# Editing a nanobody against a BrnT family toxin

An isoleucine on one of the target's strands stood out at this site, because all three CDRs of the starting nanobody met it, through either its side chain or its backbone. The target was a BrnT family toxin from a Chloroflexota bacterium. All structures and binding outcomes here were computed rather than measured.

Target sequence: MEFEWDGNKRRINLQKHGLDFADAYQAFTKDAFIIADDREDYGEDRYILLGPMRERIVVIVFTVRDDVIRVISMRQANKRERKSYVQRRYGTNR

Starting nanobody: QVQLVESGGGLVQAGDSLRVSCAGSGFPFKVSNLGWFRQAPGKEREFVASINMLGLTEYADSVRGRFTISRDNAESMMYLQMNSLKPEDTAVYYCAARGGWVRVYTKPSEYDYWGQGTQVTVSS

Folding the sequences together gives this model.
Amino acid sequence: MEFEWDGNKRRINLQKHGLDFADAYQAFTKDAFIIADDREDYGEDRYILLGPMRERIVVIVFTVRDDVIRVISMRQANKRERKSYVQRRYGTNR
Amino acid sequence: QVQLVESGGGLVQAGDSLRVSCAGSGFPFKVSNLGWFRQAPGKEREFVASINMLGLTEYADSVRGRFTISRDNAESMMYLQMNSLKPEDTAVYYCAARGGWVRVYTKPSEYDYWGQGTQVTVSS
């Protein structure tokens, strides 16, 4: 599985959030939860990953093109999102 | 509305190959966990193969080495290539899907959406 991104967005995301898209692969594991991102009409399908990366929970917005994951944004989960993740993982483990 | 539609079933002889297909719509196919299950008359639905969004696969021991699961995200299609077919492979084959966790799932109770099934019959 391969990852790609826009180089300008990578730079902006690193400056804004301190997280490098090049590390995003670390969050794509069995402990990740993914939903459709239908907050807007983006002209293509977008998805939101919520999952652990090292010692933190991250939120990654991405698309899938020809079996390549295109990273759009990456940030730390806020308190509500971390609580939601813990509840999903340990509340009913399905 | 979620739809899963199997096709490609039929009658073949032992030792033959057959490919069954599943067309998915109405759900986020590209990031879903997908699976094939089968049910022979009078038996419980049993796991055959699964594939997650990362391309990680799992197979039932009875089909490992003979069957291959694959997915085509661009066409929203899942496939099961069945080689060296045996009479005990005779069953209705069902495709199934679930979202959420990036995992490999092997139990019918773990899947949310199901197709109607396609009959595969292997004669000796």

Numbering is sequential along each chain, not by an antibody scheme. Each step was made on, and compared with, the best design so far, called the parent sequence.

## CDR3 and the flanking loops

Step 1 was R103I in CDR3, and the variant's predicted grip on the target loosened sharply. Binder R103 had rested against target K30 and hydrogen bonded to its backbone and to target N93, despite the nearby positive charge of target R89. No reliable pose emerged with isoleucine, plausibly because its short, nonpolar side chain cannot supply those bonds.

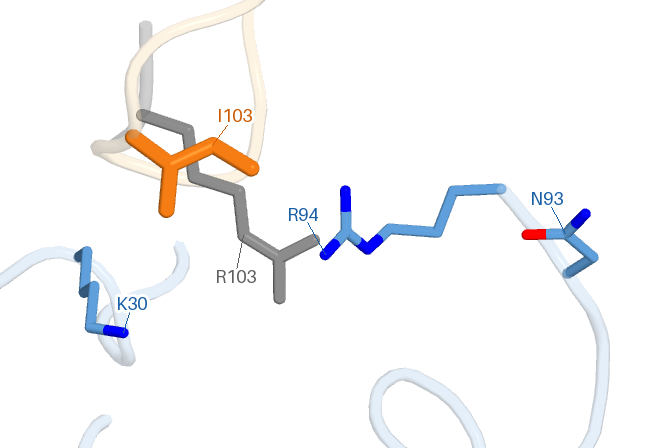
R103I beside target K30, N93 and R94, with the old side chain in gray, the new one in orange and target residues in blue. Here and below, any dashes link polar atoms that lie close in one sampled model; the text goes by what most predictions agree on, which may be fewer bonds.

In step 2, the L54F and R98A variant lost predicted affinity. In CDR2, phenylalanine kept the leucine's contacts with target M1 and F28 and added T29. In CDR3, alanine removed a positive charge near target R94 but made no lasting contact. Both changes looked reasonable locally, so the contacts did not explain the loss.

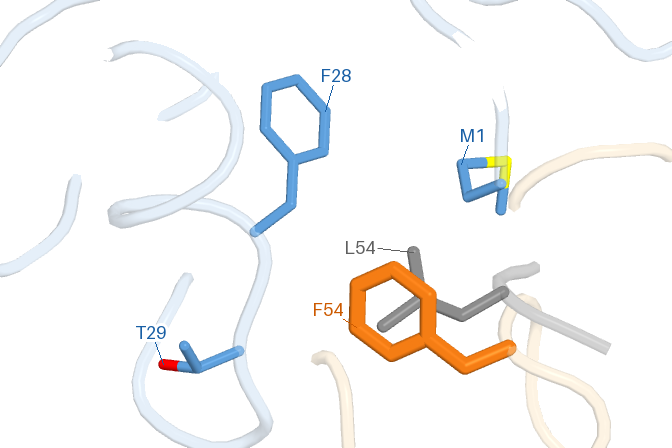
L54F beside target M1, F28 and T29.

When it came to V31I with R98D in step 3, modelled binding got much worse. V31 in CDR1 had nestled against target I34, Y47 and F62. An aspartate at binder position 98 could in principle have attracted target R94, but the complex could not be modelled with confidence, and neither edit could be blamed alone.

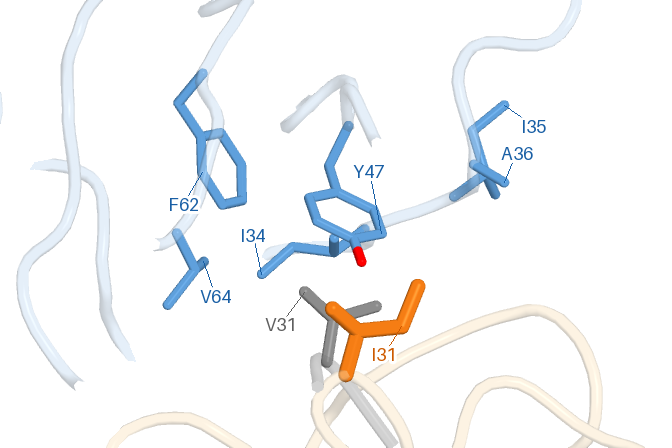
V31I among target I34, Y47, F62 and their neighbours.

With V102I and V104I in place in CDR3 at step 4, the binder was predicted to outbind the parent sequence. I102 kept the backbone hydrogen bond with target A32 and the packing against T29, A32 and I34, while also reaching target F28. Binder residue 104 had no stable contact before or after. Fuller hydrophobic packing at 102 was a plausible cause, though this step did not separate the edits. Both were carried forward.

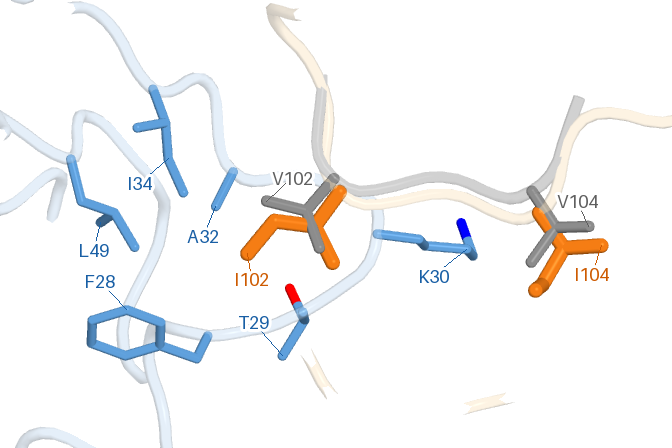
V102I and V104I with target F28, T29, A32 and I34.

Step 5 paired I102V with Y111F in CDR3, and the computed grip loosened greatly. The binder shifted: V102 now bonded to the backbone of target I34 instead of A32, and binder V31 left target I34, Y47 and F62 for A36. F111 lost the tyrosine's faint touch on target R94. New contacts, including a salt bridge from binder K30 to target D45, evidently did not compensate.

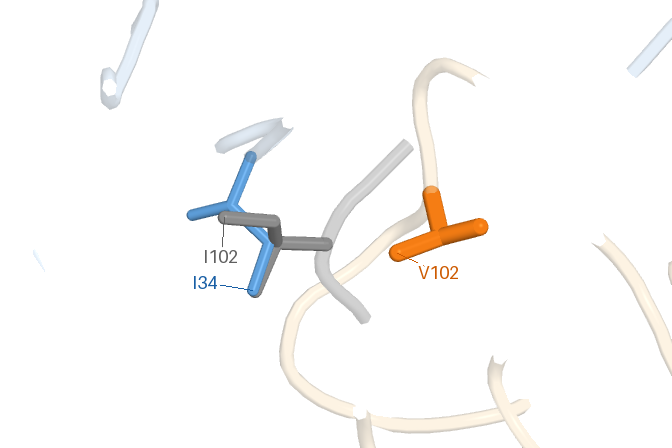
I102V beside target I34, with the old binder laid onto the new pose.

The S109L and Y111F variant of step 6 lost a great deal of predicted affinity. Both original CDR3 residues had only grazed target R94, yet the variant had no dependable pose. Such light contacts did not explain the result, although the two lost hydroxyl groups may have helped shape the loop.

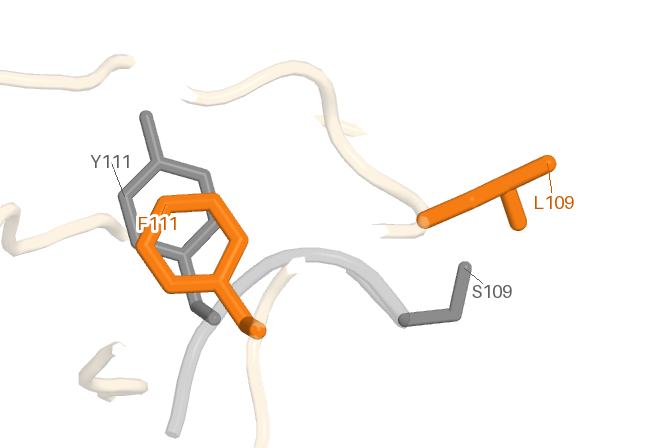
S109L and Y111F on the binder, with no target residue close enough to draw.

## Around the target's hydrophobic face

As for K30L in CDR1, step 7, predicted binding got worse. The binder's lysine had both leaned on target V64 and hydrogen bonded to its backbone. Leucine kept only the packing, which suggested that the polar tip mattered. Elsewhere, binder R103 lost its bond to the backbone of target K30, while binder I102 gained contact with that residue.

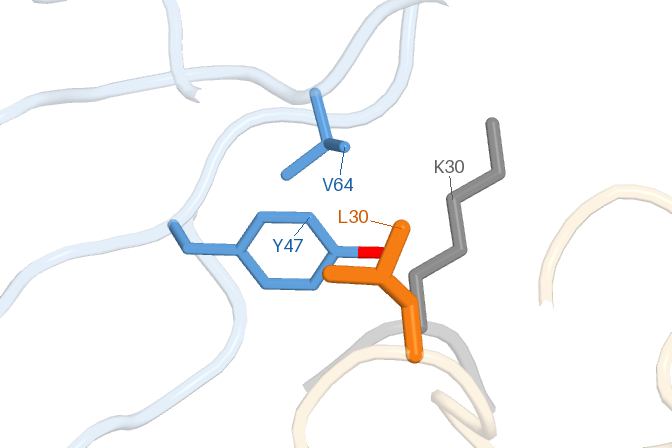
Binder edit K30L beside target Y47 and V64.

With L54Q and R98F in place at step 8, the binder was predicted to fall far short of the parent sequence. Glutamine still touched target M1 but traded packing on F28 for a hydrogen bond to its backbone, perhaps a poor exchange on a greasy surface. F98 found no steady partner. Binder R103 lost its backbone bond to target K30 and sat near that lysine's positive charge.

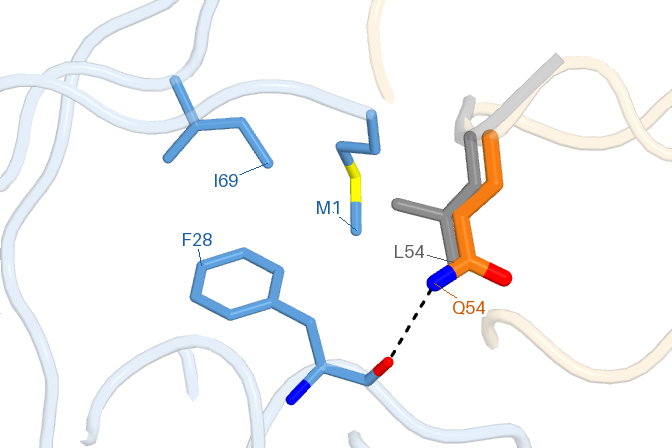
L54Q beside target M1, F28 and I69.

Step 9 tried L54F alone, and the modelled grip loosened markedly. The ring reached beyond target M1 and F28 to I34, F62 and I69, and the pose shifted. Binder V31 lost target F62, binder N73 in the framework lost its hydrogen bond to target D67, and binder R103 lost its bond to target K30. The extra packing apparently came at the expense of the wider fit.

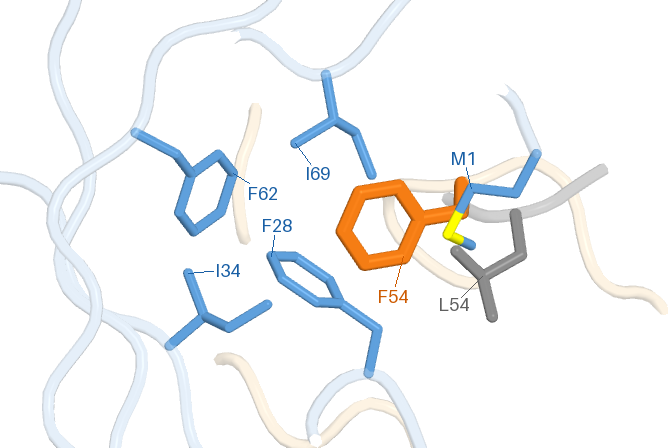
L54F among target M1, F28, I34, F62 and I69.

In step 10, the I102F variant suffered a large loss of predicted affinity. Isoleucine had fitted against target F28, T29, A32 and I34 while its backbone paired with A32. Phenylalanine gave no trustworthy pose, probably because the ring was too bulky for a spot where the two backbones lay so close.

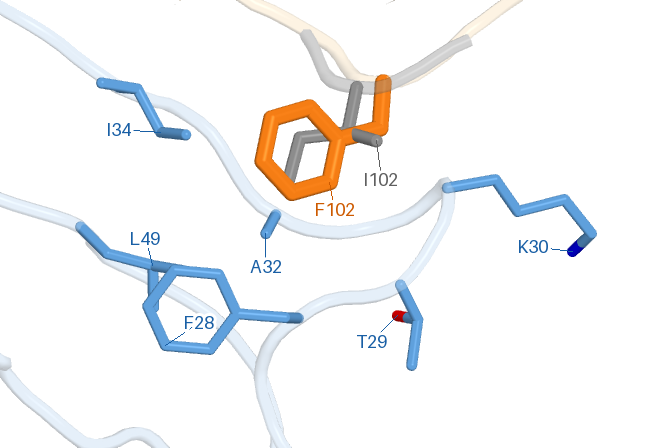
I102F with target F28, T29, A32, I34 and L49.

When it came to V31I alone in step 11, computed binding got worse. Isoleucine retained target I34, Y47 and F62 and added I35, but binder R103 lost both its packing and its hydrogen bond at target K30. One extra carbon in CDR1 seemed enough to disturb CDR3.

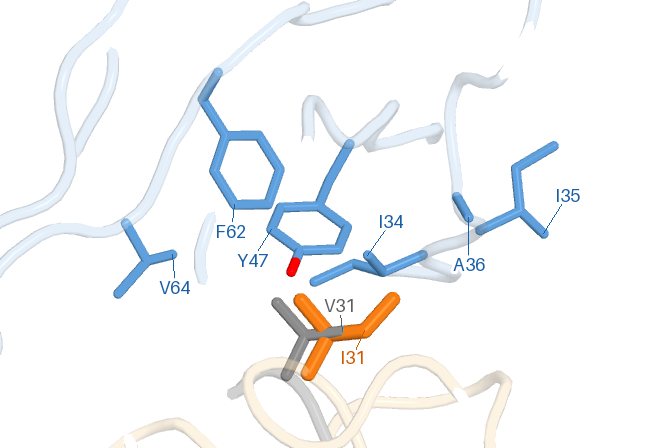
V31I beside target I34, I35, Y47 and F62.

## CDR1, CDR2 and their margins

With L56E in place in CDR2 at step 12, the binder was expected to outbind the parent sequence. Neither leucine nor glutamate made a persistent contact with the target, so the contacts offered no explanation. Glutamate may have suited a solvent-facing position or felt the target's positive charges from a distance. The edit joined V102I and V104I in the parent sequence.

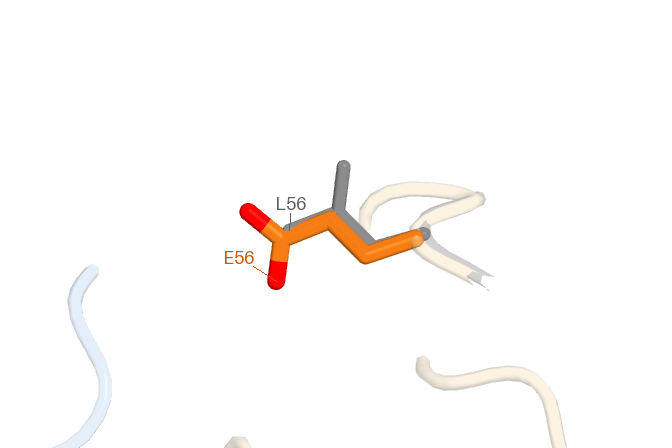
L56E on the binder, with no target residue near enough to show.

Step 13 was K30M on the binder, and the predicted grip loosened. Methionine lay against target V64 but could not donate the lysine's hydrogen bond, and binder L54 also lost touch with target M1. Together with the leucine result, this suggested that a nonpolar chain did only part of the lysine's job.

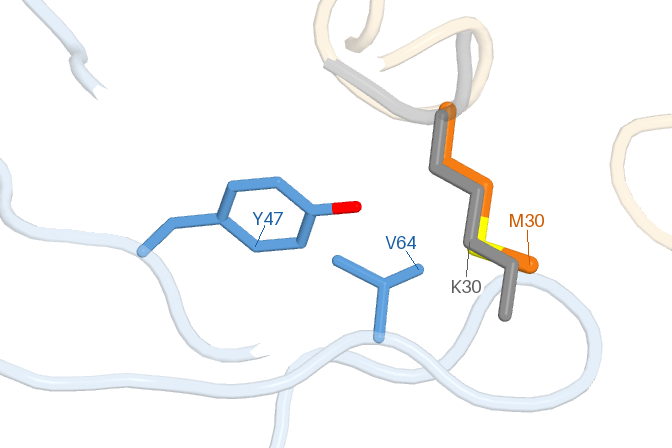
Binder edit K30M beside target Y47 and V64.

The M53I and L54F variant of step 14 lost modelled affinity. Binder M53 had stretched across target F28, I34, F62 and I69, whereas the branched isoleucine touched only M1. F54 added target T29, and binder E56 formed a salt bridge with target K30, but binder I102 came away from target F28 and A32, backbone bond included. The lost central packing was a likely cost, though L54F had also fared badly alone.

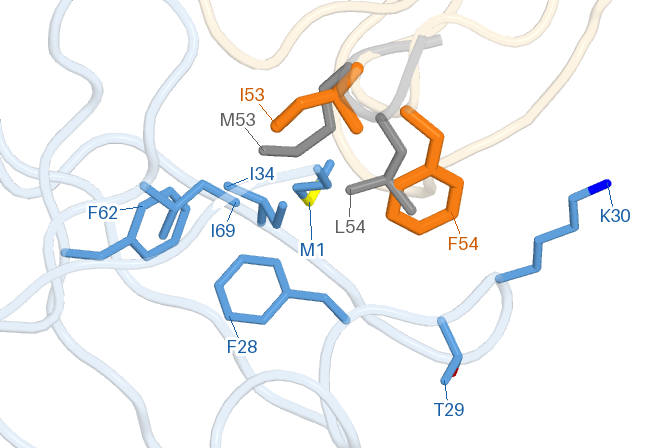
M53I and L54F with target M1, F28, T29, I34, F62 and I69.

## CDR3 along the target's strand and tail

For I102V with R103K, step 15, predicted binding got worse. Valine kept the backbone pairing with target A32 but no longer reached F28. Lysine merely brushed target K30, where arginine had packed and hydrogen bonded, and binder L54 lost target M1. Each conservative edit gave up a contact, so either could have contributed.

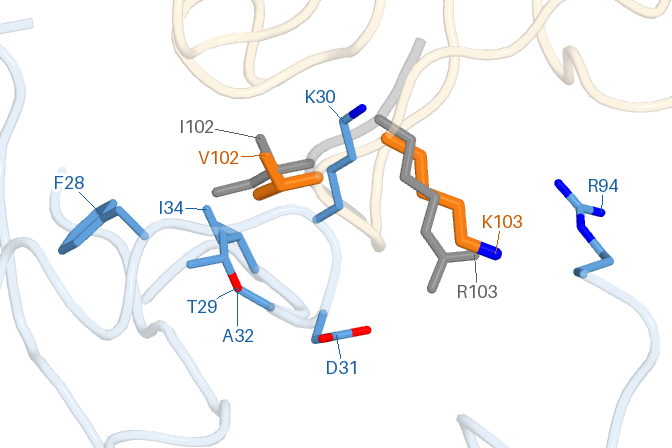
I102V and R103K with target F28, K30, A32 and I34.

With G100D and I102V in place at step 16, the binder was predicted to underperform the parent sequence by a wide margin. D100 kept the glycine's backbone bond with target I34 and added packing on F33, while V102 exchanged target F28 for K30. Placing a charge against an aromatic ring may have been costly, but these modest changes did not clearly explain so large a drop.

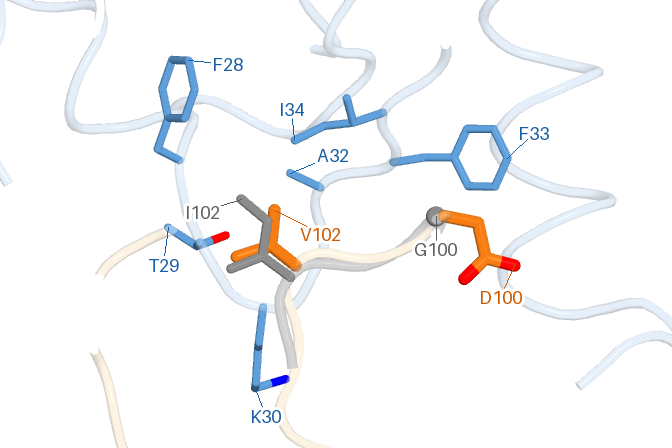
G100D and I102V with target F28, K30, A32, F33 and I34.

Step 17 combined Y111L with D112Y, and the computed grip loosened severely. Binder D112 had formed a salt bridge with target R94, which Y111 only skimmed, and the variant could not be placed reliably. Losing the charge pair was a plausible cause, although every variant that altered Y111 had also done very poorly.

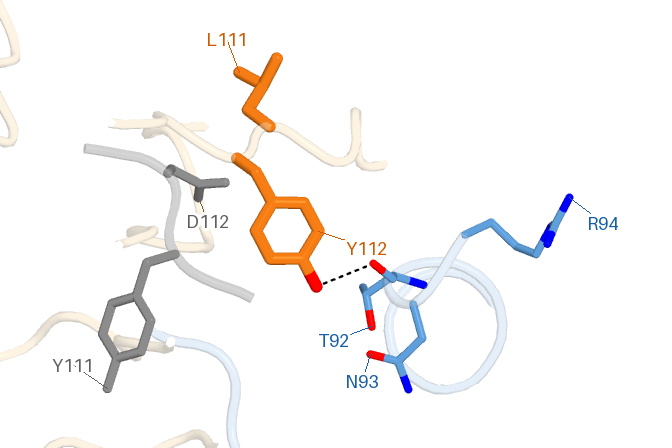
Y111L and D112Y beside target T92, N93 and R94.

In step 18, the G100D and I102P variant lost predicted affinity. Proline, which has no backbone NH, lost the hydrogen bond with target A32 and touched only K30 and A32. Binder M53 also left target F28 and F62. D100 again met target F33 and I34, and new salt bridges, from D100 to target R94 and from binder R103 to target D31, may have softened the loss.

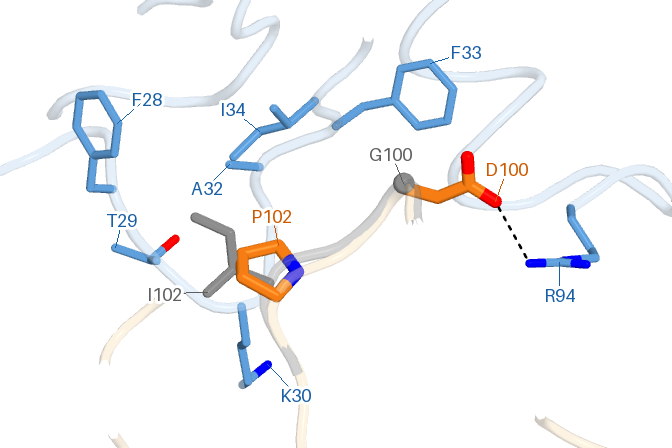
G100D and I102P with target K30, A32, F33, I34 and R94.

## The interface as a whole

The best design was the one from step 12, carrying L56E, V102I and V104I. It was predicted to bind far better than the starting nanobody, and its interface was modelled with confidence.

Final sequence: QVQLVESGGGLVQAGDSLRVSCAGSGFPFKVSNLGWFRQAPGKEREFVASINMLGETEYADSVRGRFTISRDNAESMMYLQMNSLKPEDTAVYYCAARGGWIRIYTKPSEYDYWGQGTQVTVSS

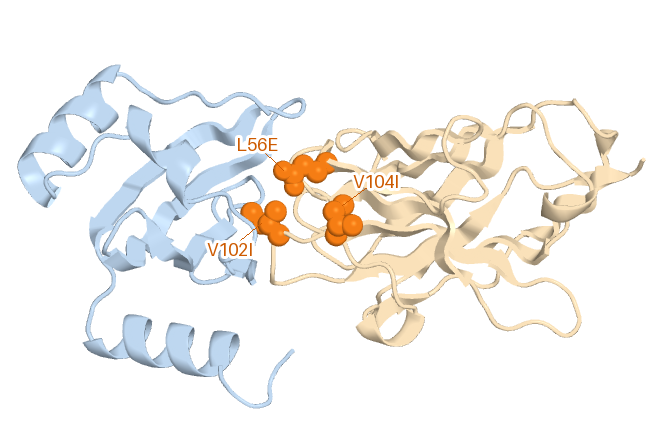
The final complex, with the target in pale blue, the binder in pale orange and the side chains changed by L56E, V102I and V104I as orange spheres.

The predictions favored a CDR3 whose backbone paired with the target, through binder G100 to target I34 and binder I102 to target A32. Between them, binder W101, which was never edited, lay against target D31 to F33 and the helix bearing Y85, R88 and R89. The hydrophobic face around target F28, I34 and F62 was best served by nonaromatic side chains of closely matched size: valine at binder position 31, methionine at 53, leucine at 54 and isoleucine at 102.

Around that core, the models favored keeping binder K30 and R103 as hydrogen bond donors to the target backbone, along with N73 facing target D67, and Y111 and the acidic D112 near target R94. Glutamate at binder position 56 was favored without any steady contact. The predictions argued against aromatic rings at binder positions 54 or 102, extra bulk at 31 and nonpolar replacements at 30 or 103, and, from paired edits only, against aspartate at 100 or proline at 102. A side chain that gained contacts locally often cost the binder others elsewhere.